Designing a nanobody against YoeB

The target is the bacterial endoribonuclease YoeB.

Target sequence: MSKKRSKKLSKSPESPSNESLEQLDRSSVFEPDFREDLRFWIESDRKVALRIMDLVEAVMRDPFDGIGKPEPLKYLAANTWSRRITDEHRLVYEVYRDRVKFLQARFHYSR

Starting nanobody, numbered sequentially along the chain: EVQLVESGGGLVQPGGSLTLSCAASGSTSIIEGAAWYRQAPGKKRELVAGILRSGRTFYMDSVKGRFTISRDNAKNSVYLQMNSLRAEDTAVYYCAAFDLRGGPDLQYWGQGTLVTVSS

In silico complex, binder last:
């Protein structure tokens, strides 16, 4: 049960030109704050940057389950979720039918 | 130490407008997210509006089109513009600030400001 449908989709016997191009599930949208945070981590701590990309891949596979303890931010919005990057930092994203918007990947202390 | 201070509450006639303000002081930051909640007598506290660092906003259905949440990062402040007020909007309004490290619970709350809409 685990992978038989995904193998069939990746190995479509139909015309590869039309079906393969139009079978995108959700697109990834990287909002400006997320891009700034990722750049910060690329420059300061490569392991954290790689962890963020692992989390992004996991979110695209299943926005609601997987690594990083996905939690809804129900006190702010129904569509918004977080996953743990580290003890202090969270990946925050919004889930839509056709896309996931990655909003931020770093906690910003005021001090 | 960590304080959220609401202001702008008062008595207003139906159809009137008020602007609520919430200023954060001390080590508290509203950068990650902030929300306005309200509690009417005998009812549970309910989320009215929220705003994230990205500027994304959320509203309960009954206030959409009438209320607007906004933020001013330079002043570490959040606002709730309330228009077309109705008697059912009467409540104590609370500002809350989000610290995502603390999990799903809001970490900091203000003392509340009373809004009374009376015909």
């Amino acid at each position: 049960m685990s992978k038989k449908r995904s193998k069939k989709l990746s190995k479509s016997p139909e015309s590869p030109s039309n079906e393969s191009l139009e079978q995108l599930d959700r697109s990834s949208v990287f909002e400006p704050d997320f891009r700034e945070d990722l750049r910060f981590w690329i420059e300061s701590d490569r392991k954290v940057a790689l962890r963020i990309m692992d989390l992004v891949e996991a979110v695209m596979r299943d926005p609601f389950d997987g690594i990083g303890k996905p939690e809804p931010l129900k006190y702010l919005a129904a569509n918004t979720w977080s996953r743990r990057i580290t003890d202090e930092h969270r990946l925050v994203y919004e889930v839509y039918r056709d896309r996931v918007k990655f909003l931020q990947a770093r906690f910003h202390y005021s001090r | 130490e960590v304080q959220l201070v609401e202001s702008g509450g008062g008595l207003v006639q139906p159809g009137g407008s008020l602007t609520l303000s919430c200023a954060a002081s001390g080590s508290t930051s509203i950068i990650e997210g902030a929300a306005w909640y309200r509690q009417a007598p005998g009812k549970k506290r309910e989320l009215v509006a929220g705003i994230l660092r990205s500027g994304r906003t959320f509203y309960m259905d009954s206030v959409k089109g009438r209320f607007t949440i906004s933020r001013d990062n330079a002043k570490n402040s959040v606002y709730l513009q309330m228009n077309s007020l109705r008697a059912e909007d009467t409540a104590v309004y609370y500002c809350a600030a989000f610290d995502l490290r603390g999990g799903p619970d809001l970490q900091y709350w203000g003392q509340g400001t009373l809004v009374t809409v009376s015909s």

All structures and binding effects described here come from computation, and none has been measured in a laboratory.

Trial 1. The starting binder cannot be placed reliably on the target, so its contacts are unknown. What happens when E32I replaces an acidic CDR1 residue with a hydrophobic one?

Prediction: The mutation impairs binding. The placement stays uncertain, leaving no contacts to explain why.

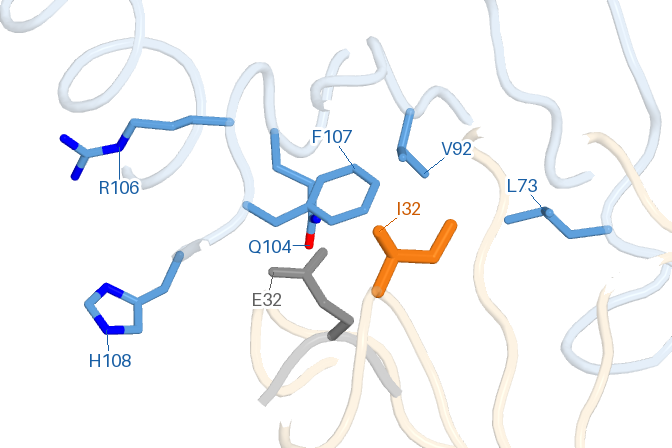
E32I near target L73, F107 and H108, with the old side chain gray, the new one orange and target residues blue. Only one of the repeated predictions is pictured each time, with dashes for its possible hydrogen bonds; a bond that most other predictions lack is treated as absent in the text.

Trial 2. How does R53Y/R101V/G103H fare, removing arginines from CDR2 and CDR3 and a glycine from CDR3?

Prediction: This set is expected to impair binding. Again no reliable pose emerges, and the starting sequence remains the working design.

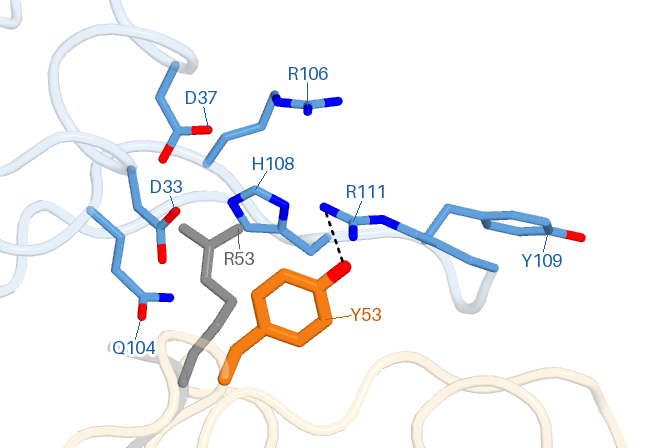
R53Y beside target D33, D37, R106 and H108.

Trial 3. What about T28Y/F98E/P104F, which adds a ring to CDR1 and, in CDR3, swaps a ring for an acid and a proline for phenylalanine?

Prediction: Binding is impaired, with no dependable pose to suggest a cause. The mutations are dropped.

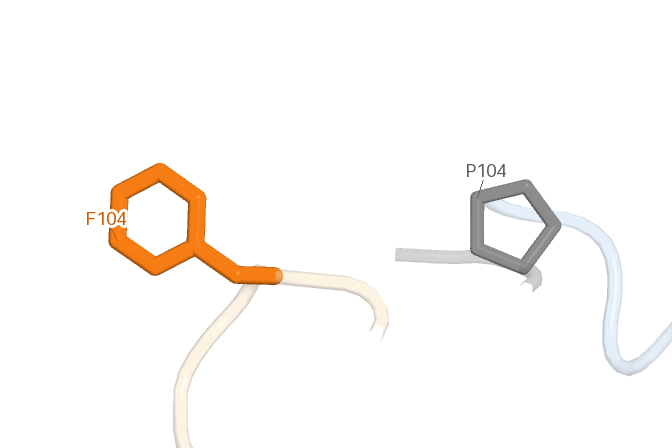
P104F, with the old binder overlaid on the new pose and no target residue near enough to draw.

Trial 4. L52T/G103K/D105Q makes a CDR2 position more polar and CDR3 more positive. How does binding respond?

Prediction: These mutations also impair binding and are set aside. Where the binder sits is still unresolved.

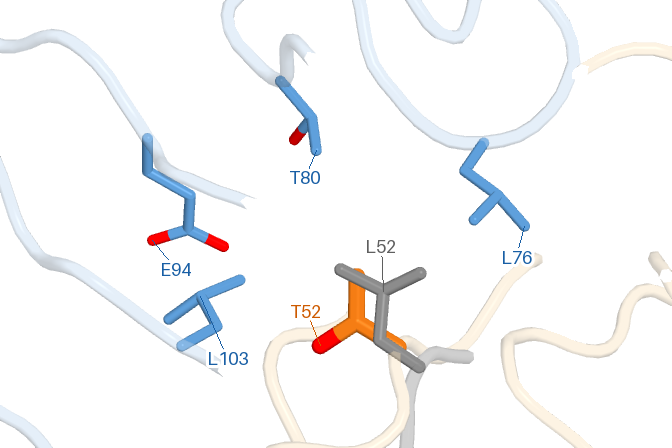
L52T near target L76, T80, E94 and L103.

Trial 5. What does S54R do, putting a long, positive side chain in place of a small CDR2 serine with no known partners?

Prediction: It greatly improves binding and enters the working design. The binder now has a defined pose, in which R54 forms salt bridges with the target's helical D33, E36 and D37, rests against H108 and hydrogen bonds to the backbone of R106. Matching this acidic patch probably anchors the binder, despite the nearby positive charge of target R106.

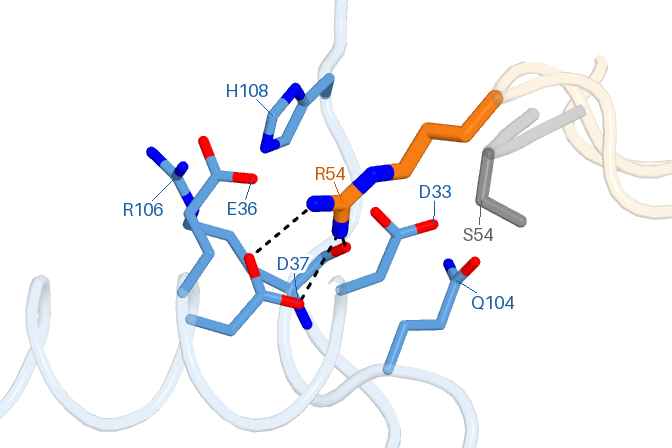
S54R with target D33, E36, D37 and R106, the old binder overlaid on the new pose.

Trial 6. In CDR3, binder F98 lies against target Y75. What follows from F98I, which stays hydrophobic but has no ring?

Prediction: Binding is strongly impaired, so F98 stays. Isoleucine only grazes target L76. Binder L106 picks up contact with Y75, but binder L47 loses it, and binder F58 leaves L76. The broad ring probably fills this spot in a way a branched chain cannot.

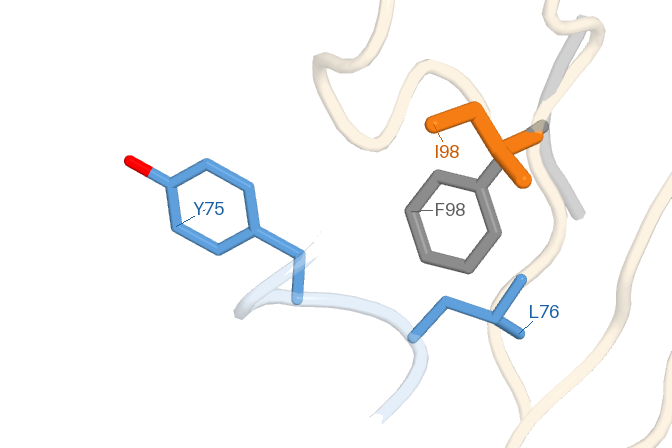
F98I beside target Y75 and L76.

Trial 7. Binder G33, in CDR1, just brushes target L76. Does the added methyl group of G33A matter?

Prediction: Binding is essentially unchanged, and the mutation is not kept. Alanine fits against L76, but binder L47 and F58 lose touch with target A77 and E94, respectively, and binder R101 loses its hydrogen bond to Y109. The gain and losses may cancel.

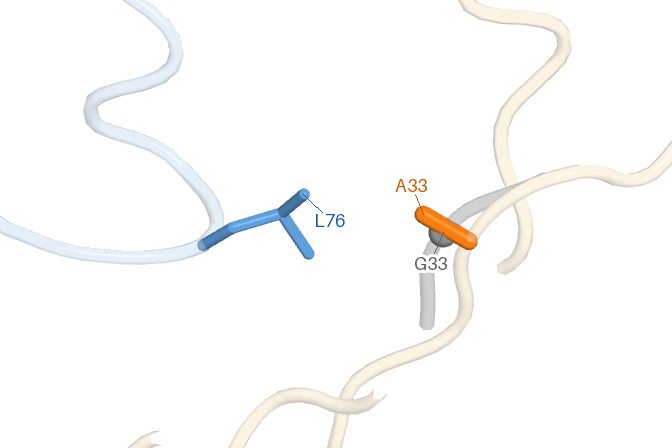
G33A beside target L76.

Trial 8. Binder D105 and L106, in CDR3, have no lasting contact with the target. What if they change along with G33, as G33A/D105E/L106P?

Prediction: The combination improves binding, and all three mutations join the working design. A33 meets target L76, while E105 and P106 both settle against target Y75. Binder F98 also gains L76, though binder L52 loses it. Since G33A alone is neutral, the CDR3 changes probably contribute by enclosing Y75, but neither can be credited individually.

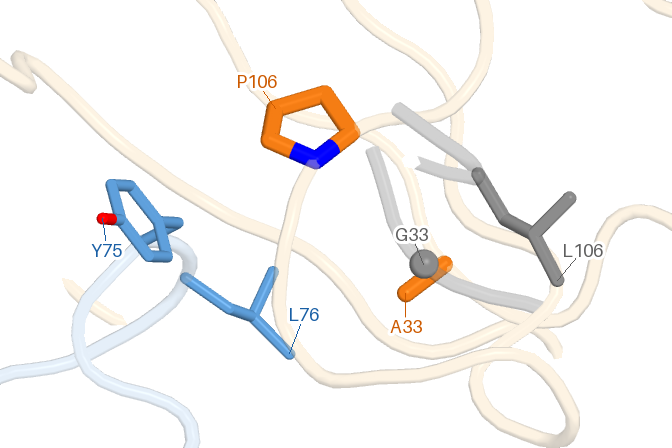
G33A and L106P with target Y75 and L76.

Trial 9. Binder D99, in CDR3, makes only glancing contact with target F107. What is the effect of D99V?

Prediction: Binding is severely impaired, and D99 is retained. Valine finds no steady partner, and binder R101 loses its contacts with target E88 and F107 and its backbone hydrogen bond to R90. The aspartate may hold CDR3 in shape, which would make it important despite its marginal contact.

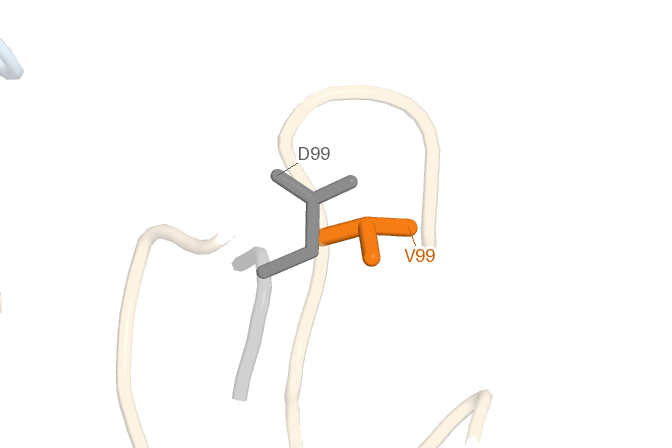
D99V, with no target residue close enough to show.

Trial 10. Binder E32 leans on target F107. How does E32D fare, with the same charge on a shorter chain?

Prediction: The shortening impairs binding, so glutamate stays. Aspartate still touches F107, and the contacts do not explain the difference.

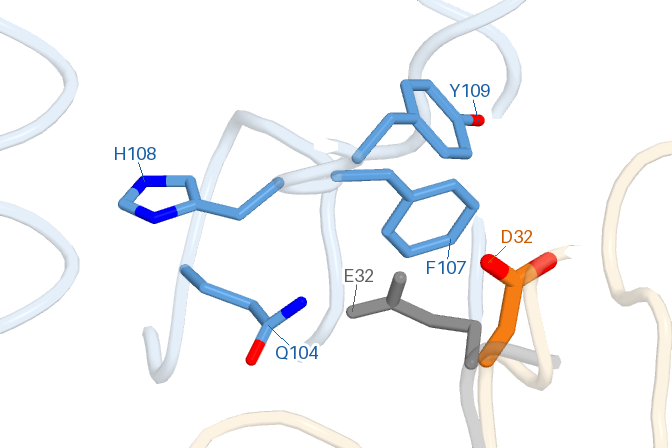
E32D near target Q104, F107, H108 and Y109.

Trial 11. In CDR2, binder F58 covers target L76 and A77. What happens with the smaller side chain of F58L?

Prediction: Modelled binding is impaired, and the mutation is discarded. Leucine keeps A77 but loses L76, and binder R54 loses its hydrogen bond to the target's R106 backbone. Leucine seems too small to span this surface.

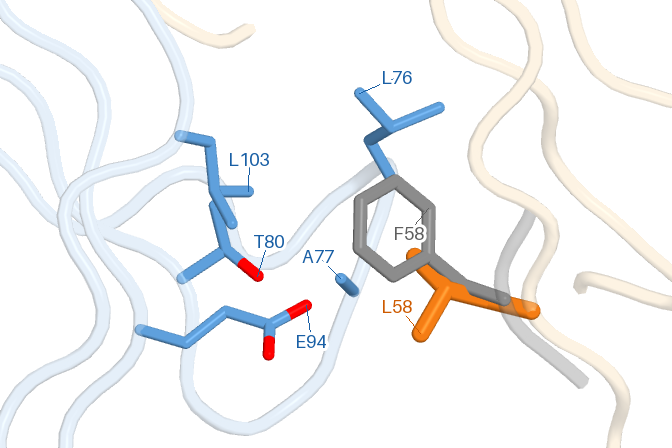
F58L with target L76, A77, T80 and L103.

Trial 12. And F58I, which replaces that same ring over target L76 and A77 with a chain that branches closer to the backbone?

Prediction: It likewise impairs binding, and F58 remains. Isoleucine reaches only A77, while binder R53 and R54 lose contacts with target H108. Both aliphatic replacements give up L76, suggesting that reach and shape matter here beyond hydrophobicity.

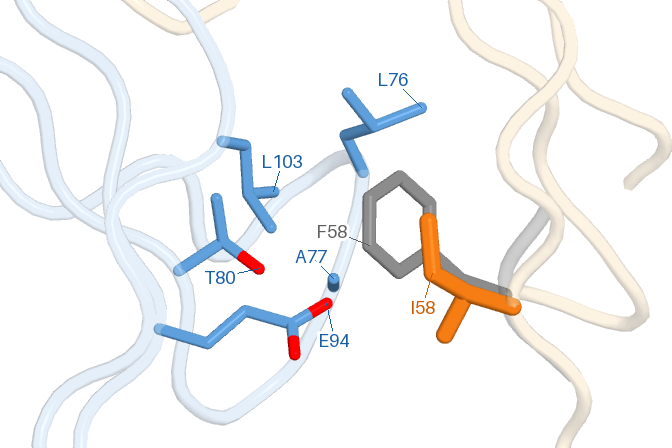
F58I with target L76, A77, T80 and L103.

Trial 13. Binder R56, in CDR2, forms salt bridges with target E31 and E94 and touches L103, close to the positive K101. Binder E32 meets target F107, and binder F58 meets L76 and A77. What does E32D/R56Y/F58S do?

Prediction: Together the mutations impair binding, leaving the working design as it is. Y56 hydrogen bonds to target E94 and lies against E94 and L103, but D32 loses F107 and S58 keeps only A77. E32D and removal of the F58 ring are plausible causes, given the earlier trials, though this one cannot apportion the blame.

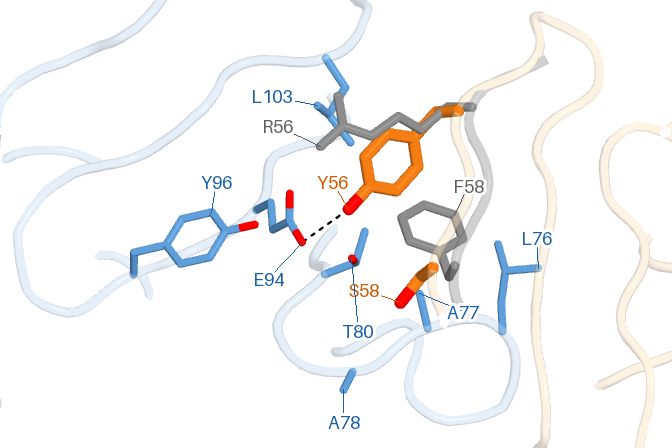
R56Y and F58S near target L76, A77, E94 and L103.

Trial 14. Binder L100, in CDR3, nestles against target L73 and F107. What comes of introducing an amide with L100Q?

Prediction: Binding is greatly impaired, so leucine stays. Glutamine leaves both partners for target H108, and binder R54 loses its salt bridge to E36 and its bond to the R106 backbone. A polar group probably suits this hydrophobic patch poorly, with effects that spread to CDR2.

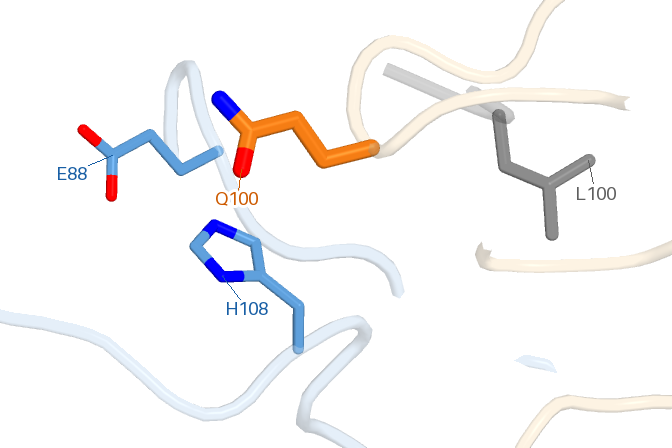
L100Q with target E88 and H108, the old binder overlaid on the new pose.

Trial 15. Binder R54 pairs with target D33, E36 and D37 and also contacts Q104, R106 and H108. How does the uncharged R54I compare?

Prediction: It sharply impairs binding and is rejected. Isoleucine touches target D33 and L103, but its side chain can form neither the salt bridges nor the hydrogen bond. This supports the idea that arginine acts as a charged anchor.

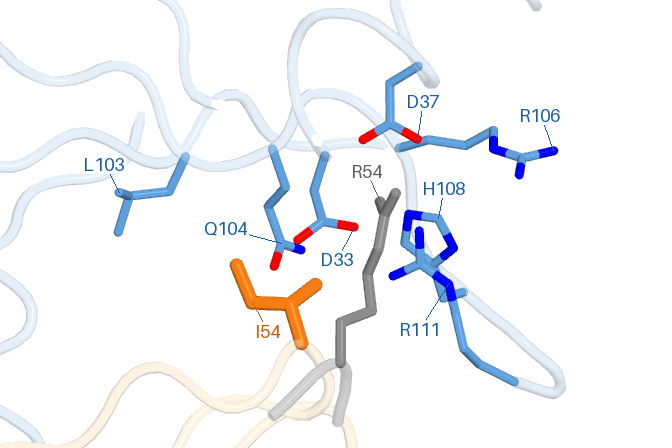
R54I among target D33, D37, L103 and R106.

Trial 16. Binder L52 skims target L76, L103 and Q104. Binder R101 engages E88, R90, F107 and Y109, and binder P104 touches L73 and Y75. What results from L52V/R101V/P104W?

Prediction: The set heavily impairs binding and is not carried forward. W104 contacts target L73, L76, V92 and F107 and hydrogen bonds to S82. However, V101 keeps only Y109, V52 remains peripheral, and binder R54 and R56 lose their polar links to target R106 and E94. These losses apparently outweigh the new packing, although no single mutation is isolated.

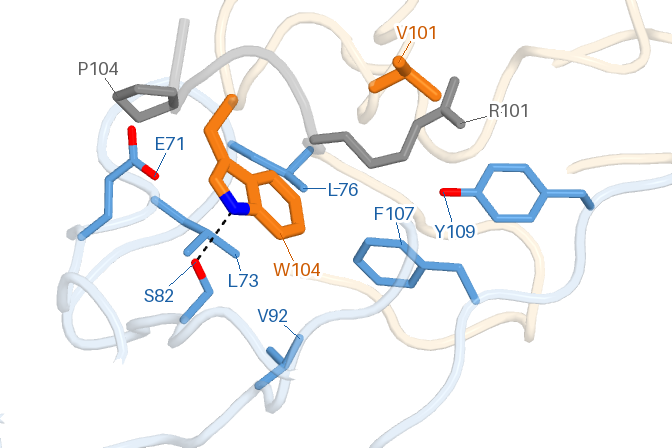
P104W and R101V with target L73, L76, S82, V92, F107 and Y109.

Trial 17. Binder S29, in CDR1, lightly touches target Y109 and S110. What if S29G removes its side chain?

Prediction: Binding stays about the same, and serine is kept. Glycine makes a backbone-to-backbone hydrogen bond with target S110, whose benefit may be offset by greater loop flexibility.

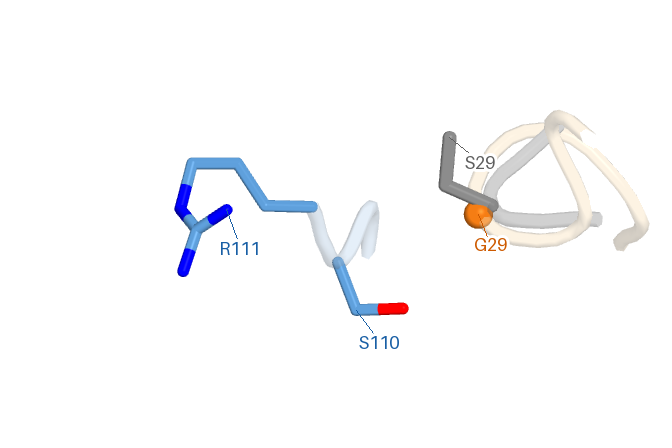
S29G beside target S110 and R111.

Trial 18. Binder E32 still rests on target F107. How does E32P, which constrains the backbone, affect binding?

Prediction: It impairs binding by a wide margin, so E32 stays. Proline has no stable target contact, and binder R54 loses Q104 and its bond to the R106 backbone, although binder F58 gains T80. Proline may distort CDR1 as well as removing glutamate's reach.

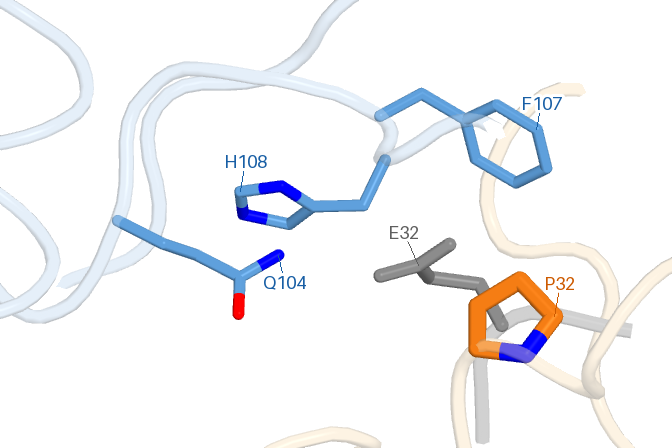
E32P near target Q104, F107 and H108.

Trial 19. Binder R56 bridges to target E31 and E94, touches L103 and sits near K101. What does R56Y do on its own?

Prediction: The mutation improves binding and is adopted. Tyrosine hydrogen bonds to target E94 and K101 and lies against E94 and L103. Binder F58 gains E94 and binder P104 gains E71, while binder R53 and R54 lose some contact with H108. Turning repulsion from K101 into a hydrogen bond probably helps repay the lost salt bridges. In trial 13, the accompanying mutations evidently mask this benefit.

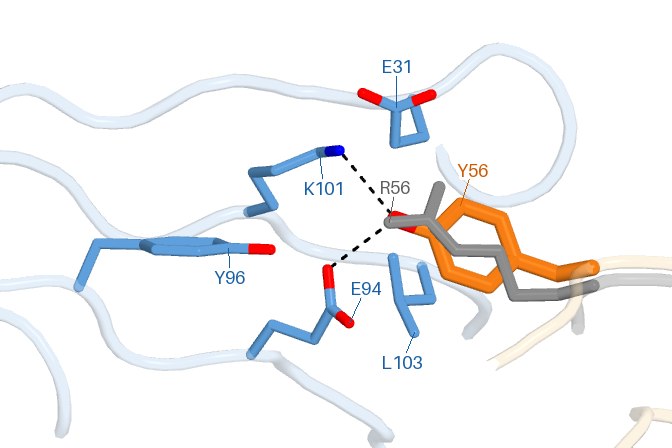
R56Y with target E31, E94, K101 and L103.

The best design overall is G33A/S54R/R56Y/D105E/L106P. It is predicted to bind far better than the start, with a confidently modelled interface.

Final sequence: EVQLVESGGGLVQPGGSLTLSCAASGSTSIIEAAAWYRQAPGKKRELVAGILRRGYTFYMDSVKGRFTISRDNAKNSVYLQMNSLRAEDTAVYYCAAFDLRGGPEPQYWGQGTLVTVSS

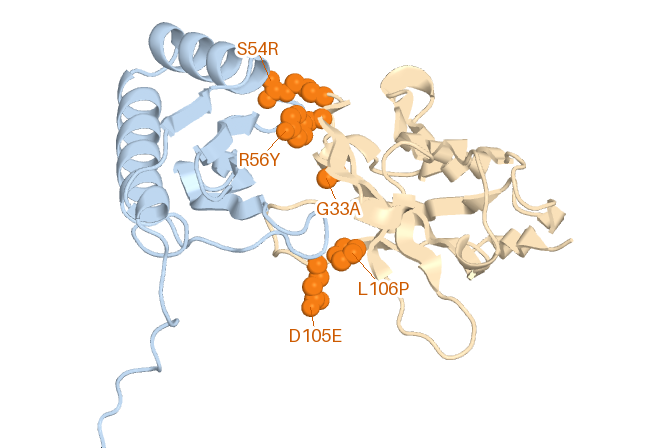
The whole final complex, with the target pale blue, the binder pale orange and side chains that differ from the start as orange spheres.

What does this target want from a binder? In CDR2, the predictions favor arginine at position 54, facing the acidic target residues D33, E36 and D37. At position 56, where target E94 and K101 present opposite charges, they favor a neutral tyrosine that can hydrogen bond to both.

Around target Y75 and L76, they favor aromatic rings at binder positions 58 and 98, supported by A33, E105 and P106 as a group and by framework Y37 and L47. Around target F107, they favor a hydrophobic leucine at binder position 100 and glutamate at 32, with D99 probably positioning R101 against target E88 and R90.

The predictions argue against replacing either phenylalanine with a branched aliphatic chain, making position 54 hydrophobic or position 100 polar, and shortening or rigidifying E32. They also warn against treating a residue with little contact, such as binder D99, as free to change, or adding hydrophobic bulk at the expense of established polar contacts.